Target, a DUF6894 domain-containing protein from Bradyrhizobium: MPRYHFKLVDSRRVSDYGLHELIDDTIAQIEAIKLARSLRAERPELSGQNYSISVTTEDGIGICVIPLDDI

Starting nanobody, numbered sequentially along the chain: EVQLVESGGGVVQPGGSLRLSCAASGFAVSDAFMYWYRQAAGIERELIASIQINGSTKYVDSVKGRFTISRDNSENTMYLQMNSLRAEDTGLYYCAAFPLYTPDDELYWGQGTLVTVSS

The predicted pose of the binder on its target:
Amino acid sequence: MPRYHFKLVDSRRVSDYGLHELIDDTIAQIEAIKLARSLRAERPELSGQNYSISVTTEDGIGICVIPLDDI
Amino acid sequence: EVQLVESGGGVVQPGGSLRLSCAASGFAVSDAFMYWYRQAAGIERELIASIQINGSTKYVDSVKGRFTISRDNSENTMYLQMNSLRAEDTGLYYCAAFPLYTPDDELYWGQGTLVTVSS
């Protein structure tokens, strides 16, 4: 199964959320959406601060960027 | 109730074109991440194209430059324009959607539309 790297990013910071084996890019994107929703609910201080969940392949190819404020 | 209904499949010769439609109900296509998959006989279903809520699109290499995903918010429909069709494009084509504002966090699937490319 392909492996995907999940990160929480803004203009200055990157927080590593690890490397995950997932079926395909669609599932990786859905997991990013779910993580963004979870962070928004549990960490309300992240709202309005331009945070996004960034997903790449293990080799660094961009899959999606999910802004927390759009979720 | 979320529903996706594909249409537009058929038989075409190599080099031909088809436009597939995915009519959505139960959510607005502008509020969903949407995808096209295809499945050839004896092969796992594969992702071929996606469209983001902001309109950004992605394609797998085998269809890039030949296929175009789009949507029409007023018709609540996603499309796949398929040009320069090849025999290897033969298969059952599915649309899929992940709507943001439904309560169940589910990926929804259509029933598929058949595309046959043969001389």

All structures and binding outcomes here are computed predictions, with no experiment behind them.

## Step 1: Position 58

Tryptophan in place of Lys58, in the binder's CDR2, was predicted to be harmful. The lysine had hydrogen-bonded to the backbone of target Gly62 and Ile63 while resting against Ile63. A rigid indole may be a poor substitute for a flexible chain that can bring a charged tip to backbone oxygens, although the variant could not be placed reliably. The starting design remained the current lead.

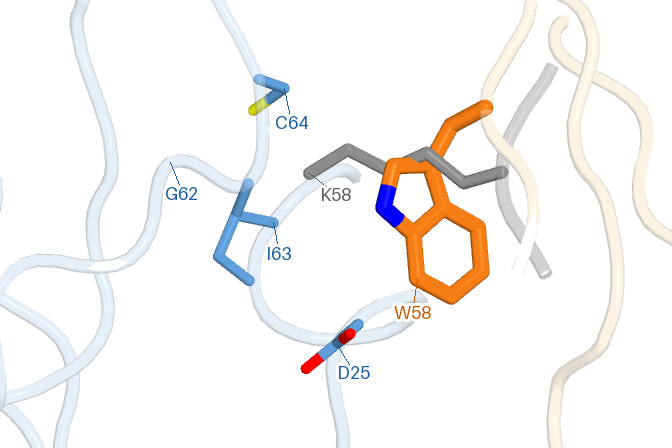
Tryptophan (orange) in place of binder Lys58 (gray), with target Asp25, Gly62, Ile63 and Cys64 in blue. The close-ups each come from a single predicted structure, whose polar contacts are dashed; the text counts only contacts that most of the models share.

## Step 2: Positions 98 and 105

With arginine in place of Phe98 and tyrosine in place of Asp105, both in the binder's CDR3, predicted affinity decreased sharply. Phe98 had covered Ile30 and Ile33 on a target helix, and Asp105 had formed a salt bridge with target Arg37. No dependable pose emerged, but putting a charge on a hydrophobic patch and breaking an ion pair could each have been costly. Neither swap was kept.

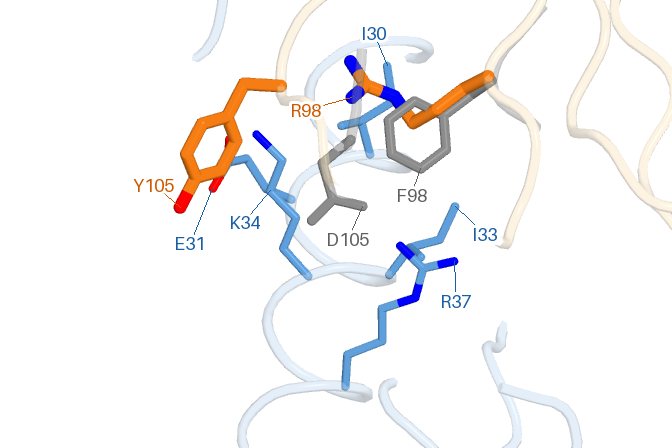
Arginine and tyrosine in place of binder Phe98 and Asp105, overlaid on the earlier pose with target Ile30, Ile33 and Arg37.

## Step 3: Position 33

A binder with histidine in place of Phe33, in CDR1, was predicted to bind more weakly and was set aside. The phenyl ring had lain against target Gln29, Ile33 and Ile66, spanning helix and strand. Histidine is also aromatic, but its smaller, more polar ring probably suited the isoleucines less well. Its own contacts remained uncertain.

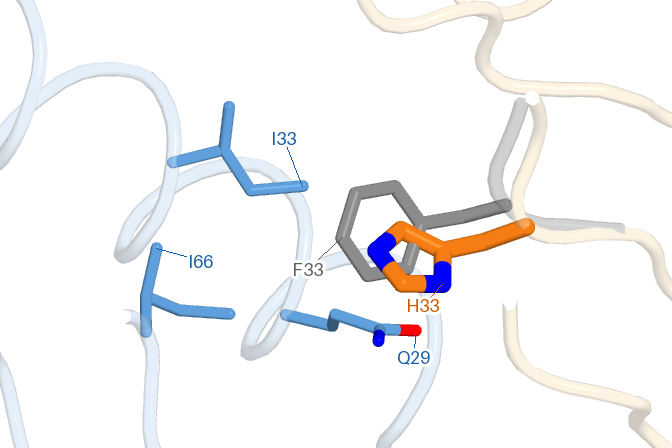
Histidine in place of binder Phe33, with target Gln29, Ile33 and Ile66.

## Step 4: Position 102

Leucine in place of Thr102, in the binder's CDR3, was predicted to be harmless, leaving binding about the same. The threonine had made no lasting contact, and the leucine only grazed target Arg37. Added hydrophobic surface presumably offered little where there was nothing to bury it against. The current lead kept its threonine.

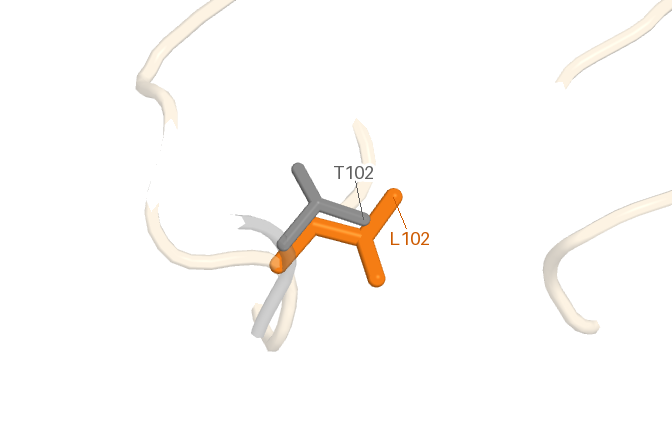
Leucine in place of binder Thr102, with no target residue near enough to draw.

## Step 5: Positions 33, 35 and 58

The binder next received methionine in place of Phe33, asparagine in place of Tyr35 and valine in place of Lys58. It was predicted to bind far worse and was dropped. Tyr35, in CDR1, had leaned on target Thr26 and hydrogen-bonded to target Gln29. The swaps removed both CDR1 rings from the helix, along with the amine that had reached the target backbone. Without a trustworthy pose, the loss could not be divided among them.

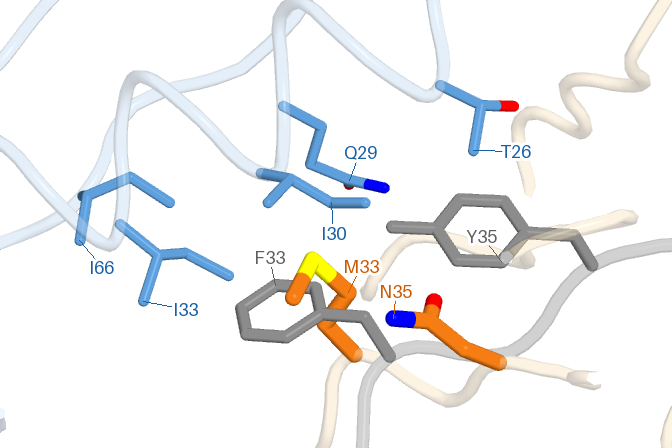
Methionine and asparagine in place of binder Phe33 and Tyr35, with target Thr26, Gln29, Ile33 and Ile66.

## Step 6: Positions 33, 52 and 98

Valine in place of Phe33, histidine in place of Gln52 and isoleucine in place of Phe98 were expected to make a much weaker binder. Both phenylalanines had touched target Ile33, while Gln52, in CDR2, had hydrogen-bonded to target Gln29. Branched aliphatic side chains are hydrophobic but may have lacked the reach and breadth of the rings, and the histidine may also have contributed. The binding geometry was unresolved, and the current lead stood.

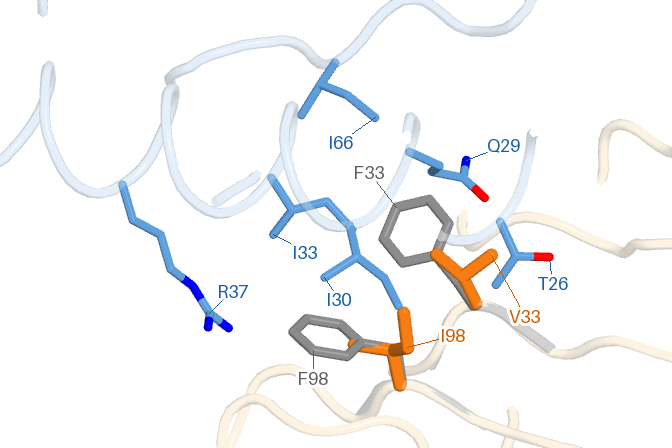
Valine and isoleucine in place of binder Phe33 and Phe98, overlaid on the earlier pose with target Gln29, Ile30, Ile33 and Ile66.

## Step 7: Positions 58 and 98

With arginine in place of Lys58 and tyrosine in place of Phe98, the binder was predicted to bind more tightly, and it became the current lead. Arg58 still lay against target Ile63 and bonded to the backbone of target Gly62. It gave up the hydrogen bond to Ile63 but gained a salt bridge with target Asp25, in keeping with the ability of a broad guanidinium group to engage separate partners. Tyr98 covered target Ile30 and Ile33 as phenylalanine had.

Elsewhere, binder Gln52 moved its hydrogen bond from target Gln29 to the backbone of Ile63 and settled against target Cys64, while binder Leu47 gained contact with target Asp24. The salt bridge is a plausible source of the gain, but neither swap was tried alone.

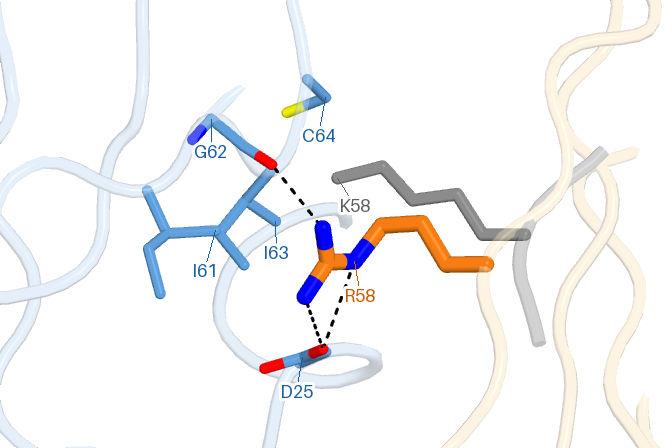
Arginine in place of binder Lys58, with target Asp25, Gly62 and Ile63.

## Step 8: Positions 35, 58 and 105

Valine in place of Tyr35, valine in place of Arg58 and tryptophan in place of Asp105 were together predicted to be very harmful to the binder. The old side chains had supplied a hydrogen bond to target Gln29 and salt bridges to target Asp25 and Arg37. None of the replacements carried the corresponding polar group, which may explain why no convincing pose was found. All were discarded.

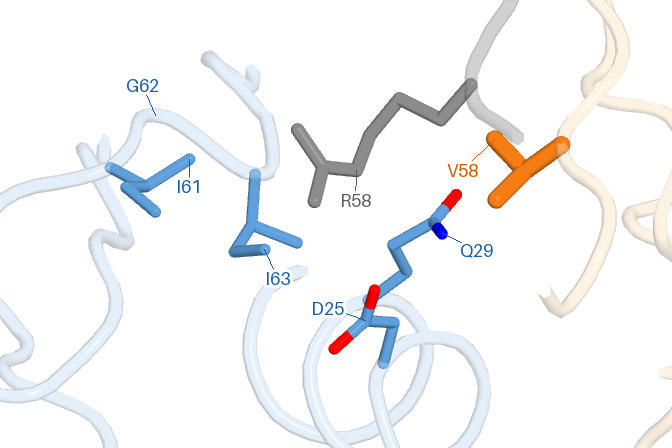
Valine in place of binder Arg58, with target Asp25, Gly62 and Ile63.

## Step 9: Positions 52 and 105

When the binder took serine in place of Gln52 and glycine in place of Asp105, predicted affinity decreased greatly. Serine was probably too short to reach target Ile63 and Cys64 as glutamine had. Glycine removed the charge paired with target Arg37 and may also have loosened CDR3. The new contacts could not be established, and the current lead was unchanged.

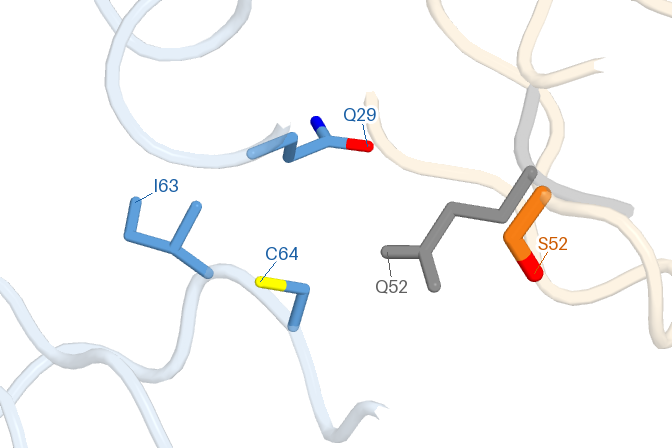
Serine in place of binder Gln52, with target Gln29, Ile63 and Cys64.

## Step 10: Position 52

Carrying only threonine in place of Gln52, the binder was predicted to bind worse. Glutamine had bonded to the backbone of target Ile63 and rested on Cys64, whereas threonine merely brushed target Gln29. Binder Leu47 also lost its contact with target Asp24. Polarity alone appeared insufficient here, since reaching the target strand seemed to require glutamine's length. Gln52 was retained.

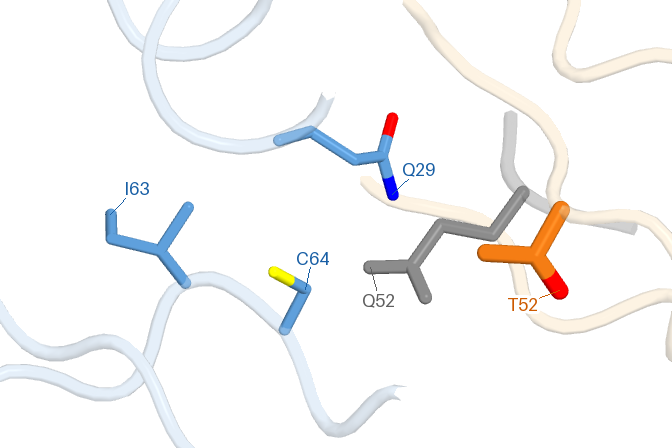
Threonine in place of binder Gln52, with target Gln29, Ile63 and Cys64.

## Step 11: Positions 33 and 35

A variant with valine in place of Phe33 and histidine in place of Tyr35 was expected to be a far weaker binder and went no further. Between them, the original CDR1 rings had engaged target Thr26, Gln29, Ile33 and Ile66. Shortening both probably left that surface poorly covered, though the modelled complex was too uncertain to show it.

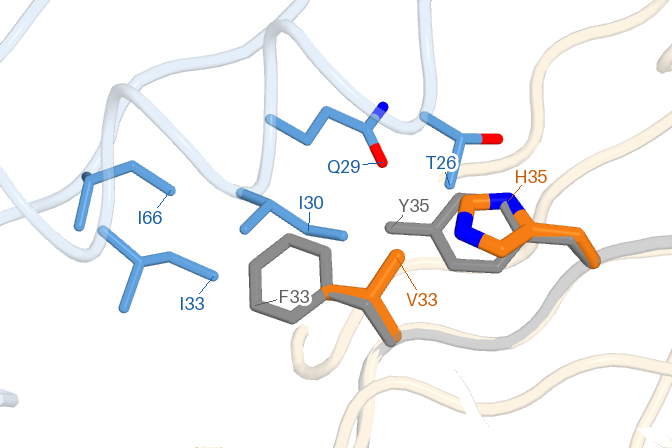
Valine and histidine in place of binder Phe33 and Tyr35, overlaid on the earlier pose with target Thr26, Gln29, Ile33 and Ile66.

## Step 12: Positions 28, 56 and 102

Each binder CDR received a swap: threonine in place of Ala28, alanine in place of Ser56 and leucine in place of Thr102. Predicted affinity increased, and all three passed into the current lead. None of these positions touched the target consistently before or after, so the contacts did not explain the gain. The leucine alone had made little difference in step 4, on an earlier background.

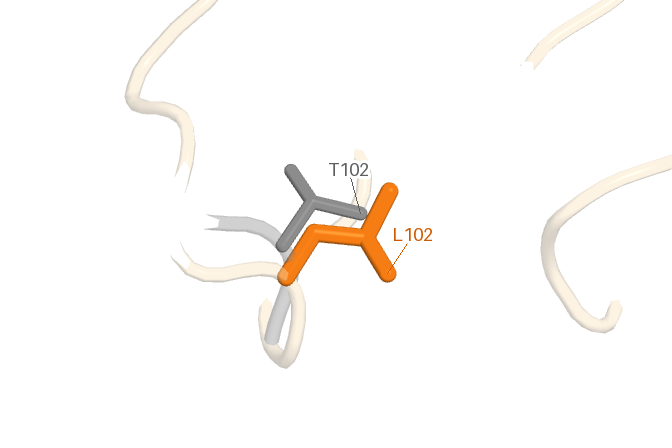
Leucine in place of binder Thr102, with no target residue within drawing range.

## Step 13: Positions 35, 101 and 105

Leucine in place of Tyr35, glutamine in place of Tyr101 and leucine in place of Asp105 gave a binder predicted to bind much more weakly. In the current lead, Tyr101 only skimmed target Asp70, and Asp105 now made just glancing contact with target Lys34 and Arg37. Tyr35 had firmer contacts to lose, with target Thr26 and Gln29, but the combined swaps and an unsettled pose left its share unknown. None was adopted.

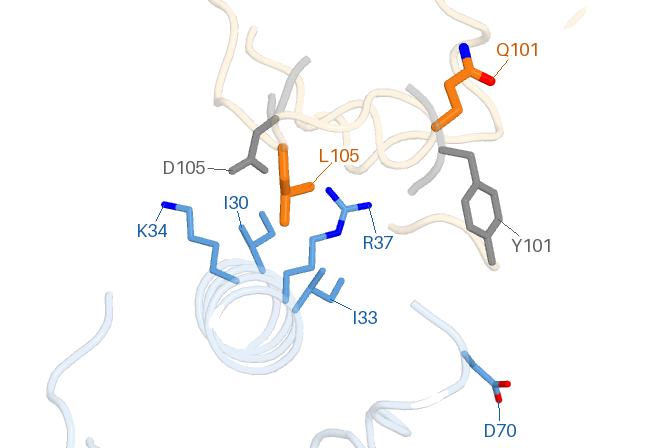
Glutamine and leucine in place of binder Tyr101 and Asp105, with target Lys34, Arg37 and Asp70.

## Step 14: Positions 35, 50 and 107

This step gave the binder phenylalanine in place of Tyr35, glycine in place of Ser50 and alanine in place of Leu107. The set was predicted to be strongly harmful and was rejected. Phenylalanine lacked the hydroxyl that had bonded to target Gln29, a residue that Ser50 in CDR2 had scarcely reached. Alanine was probably too small to cover target Thr26 and Ile30 as Leu107 in CDR3 had. No reliable pose was available to check these inferences.

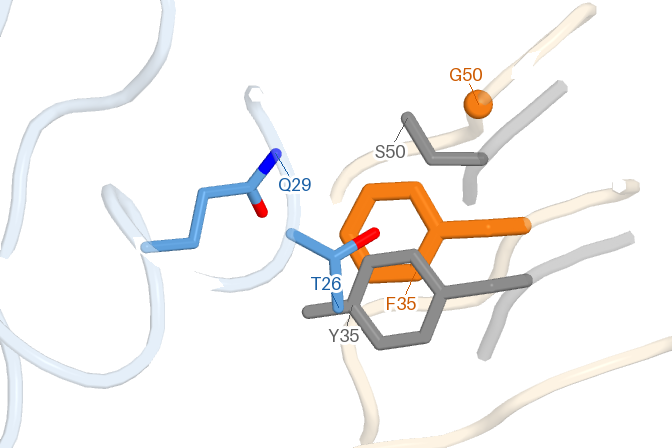
Phenylalanine and glycine in place of binder Tyr35 and Ser50, with target Thr26 and Gln29.

## Step 15: Positions 52, 58 and 98

With asparagine in place of Gln52, serine in place of Arg58 and phenylalanine in place of Tyr98, the binder was predicted to bind far worse, so the current lead stayed. Phenylalanine had already covered target Ile30 and Ile33 in the starting design. The shortened CDR2 side chains, less able to reach target Asp25 and the backbone at Gly62 and Ile63, were thus likelier causes, although the variant's placement was unclear.

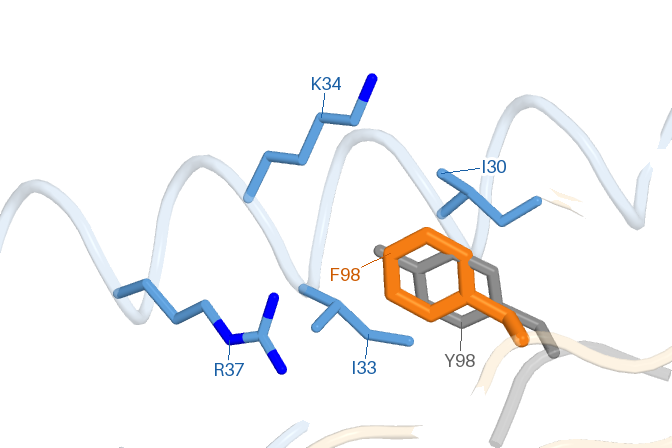
Phenylalanine in place of binder Tyr98, with target Ile30, Ile33, Lys34 and Arg37.

## Step 16: Position 53

Serine in place of Ile53, in the binder's CDR2, was predicted to be very helpful and joined the current lead. Neither residue made a persistent target contact, and the only contact change was that binder Leu100 no longer rested on target Ile71. This did not account for the gain. An indirect effect on the loop carrying Gln52 and Arg58 is possible but speculative.

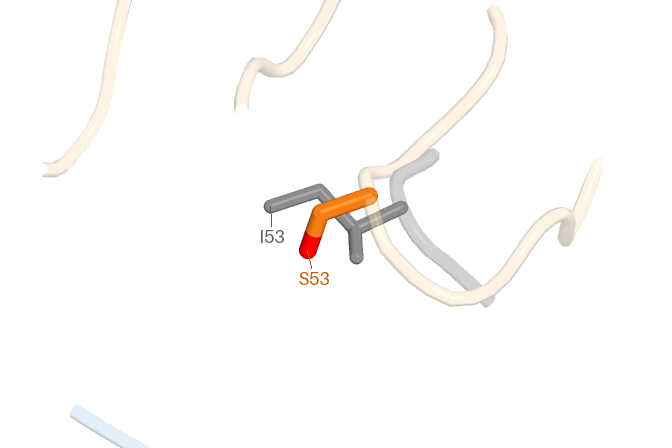
Serine in place of binder Ile53, with no target residue close enough to show.

## Step 17: Positions 35 and 58

Serine in place of Tyr35 and glutamine in place of Arg58 were expected to yield a much weaker binder, and neither was carried forward. Serine retained a hydroxyl but had no ring to lay on target Thr26 or to extend it toward Gln29. Glutamine could donate hydrogen bonds but could not replace the salt bridge to target Asp25. Either deficit may have mattered, and the bound arrangement remained undefined.

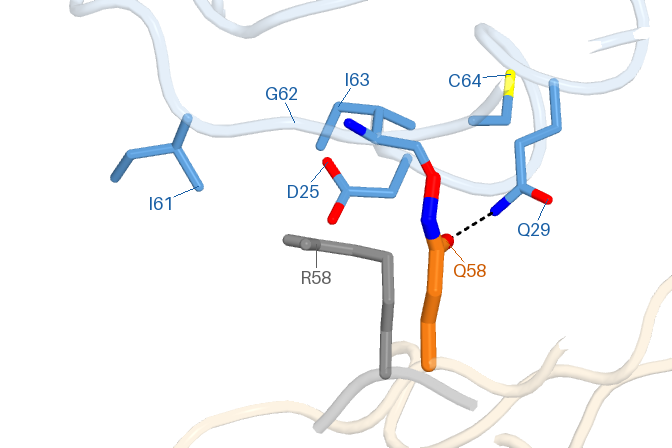
Glutamine in place of binder Arg58, with target Asp25, Gly62 and Ile63.

## Step 18: Position 35

With phenylalanine in place of Tyr35 as the binder's only swap, predicted affinity decreased steeply. The ring still sat against target Thr26, but the hydrogen bond to target Gln29 was gone. Binder Gln52 also lost its bond to the backbone of target Ile63, while binder Leu47 gained contact with Thr26. Because only a hydroxyl had been removed, that group appeared to be a key anchor, perhaps also aligning nearby contacts. The current lead kept Tyr35.

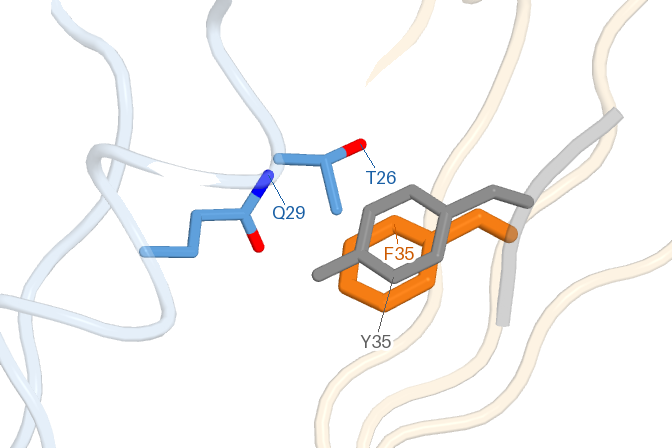
Phenylalanine in place of binder Tyr35, with target Thr26 and Gln29.

## The resulting design

The best design arose in step 16 and was predicted to bind far better than the starting nanobody, with a confidently modelled interface. It differed from the start by Thr28, Ser53, Ala56, Arg58, Tyr98 and Leu102.

Its sequence: EVQLVESGGGVVQPGGSLRLSCAASGFTVSDAFMYWYRQAAGIERELIASIQSNGATRYVDSVKGRFTISRDNSENTMYLQMNSLRAEDTGLYYCAAYPLYLPDDELYWGQGTLVTVSS

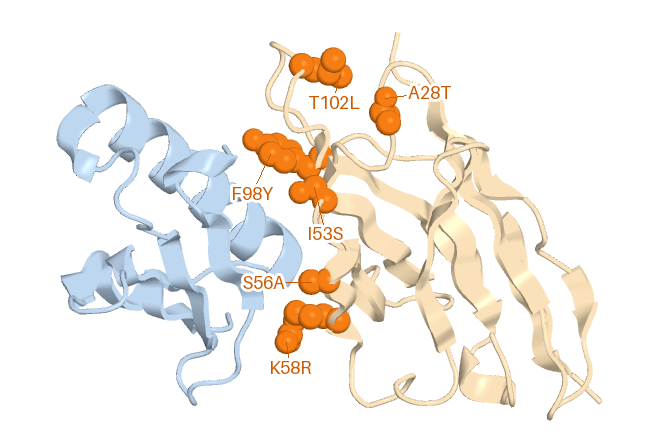
The whole final complex, with the target in pale blue, the binder in pale orange and side chains that differ from the start as orange spheres.

## What the target wants from a binder

The predictions favored broad hydrophobic cover for the target helix. Binder Phe33 lay over target Gln29, Ile33 and the strand residue Ile66, an aromatic ring at binder position 98 covered target Ile30 and Ile33, and binder Leu100 and Leu107 extended the cover along the helix.

They also favored polar groups with sufficient reach. The clearest case was the hydroxyl of binder Tyr35, bonded to target Gln29. Long side chains at binder positions 52 and 58, glutamine and arginine, met the target backbone at Ile63 and Gly62, and the arginine paired with target Asp25. Binder Asp105 offered a negative charge to the helix's basic residues, initially Arg37 and finally Lys34, though it was never varied alone. In the binder framework, Tyr37 bonded to target Asp24 and Thr26 and Leu47 touched target Asp25, but neither was tested.

The predictions argued against removing the binder's Tyr35 hydroxyl, shortening Gln52, or putting histidine at 33 or tryptophan at 58. Combined swaps that stripped rings or charges from the interface also fared badly. Predicted gains came from conservative swaps that preserved the contact chemistry, and from positions outside the contact surface, most clearly serine at 53.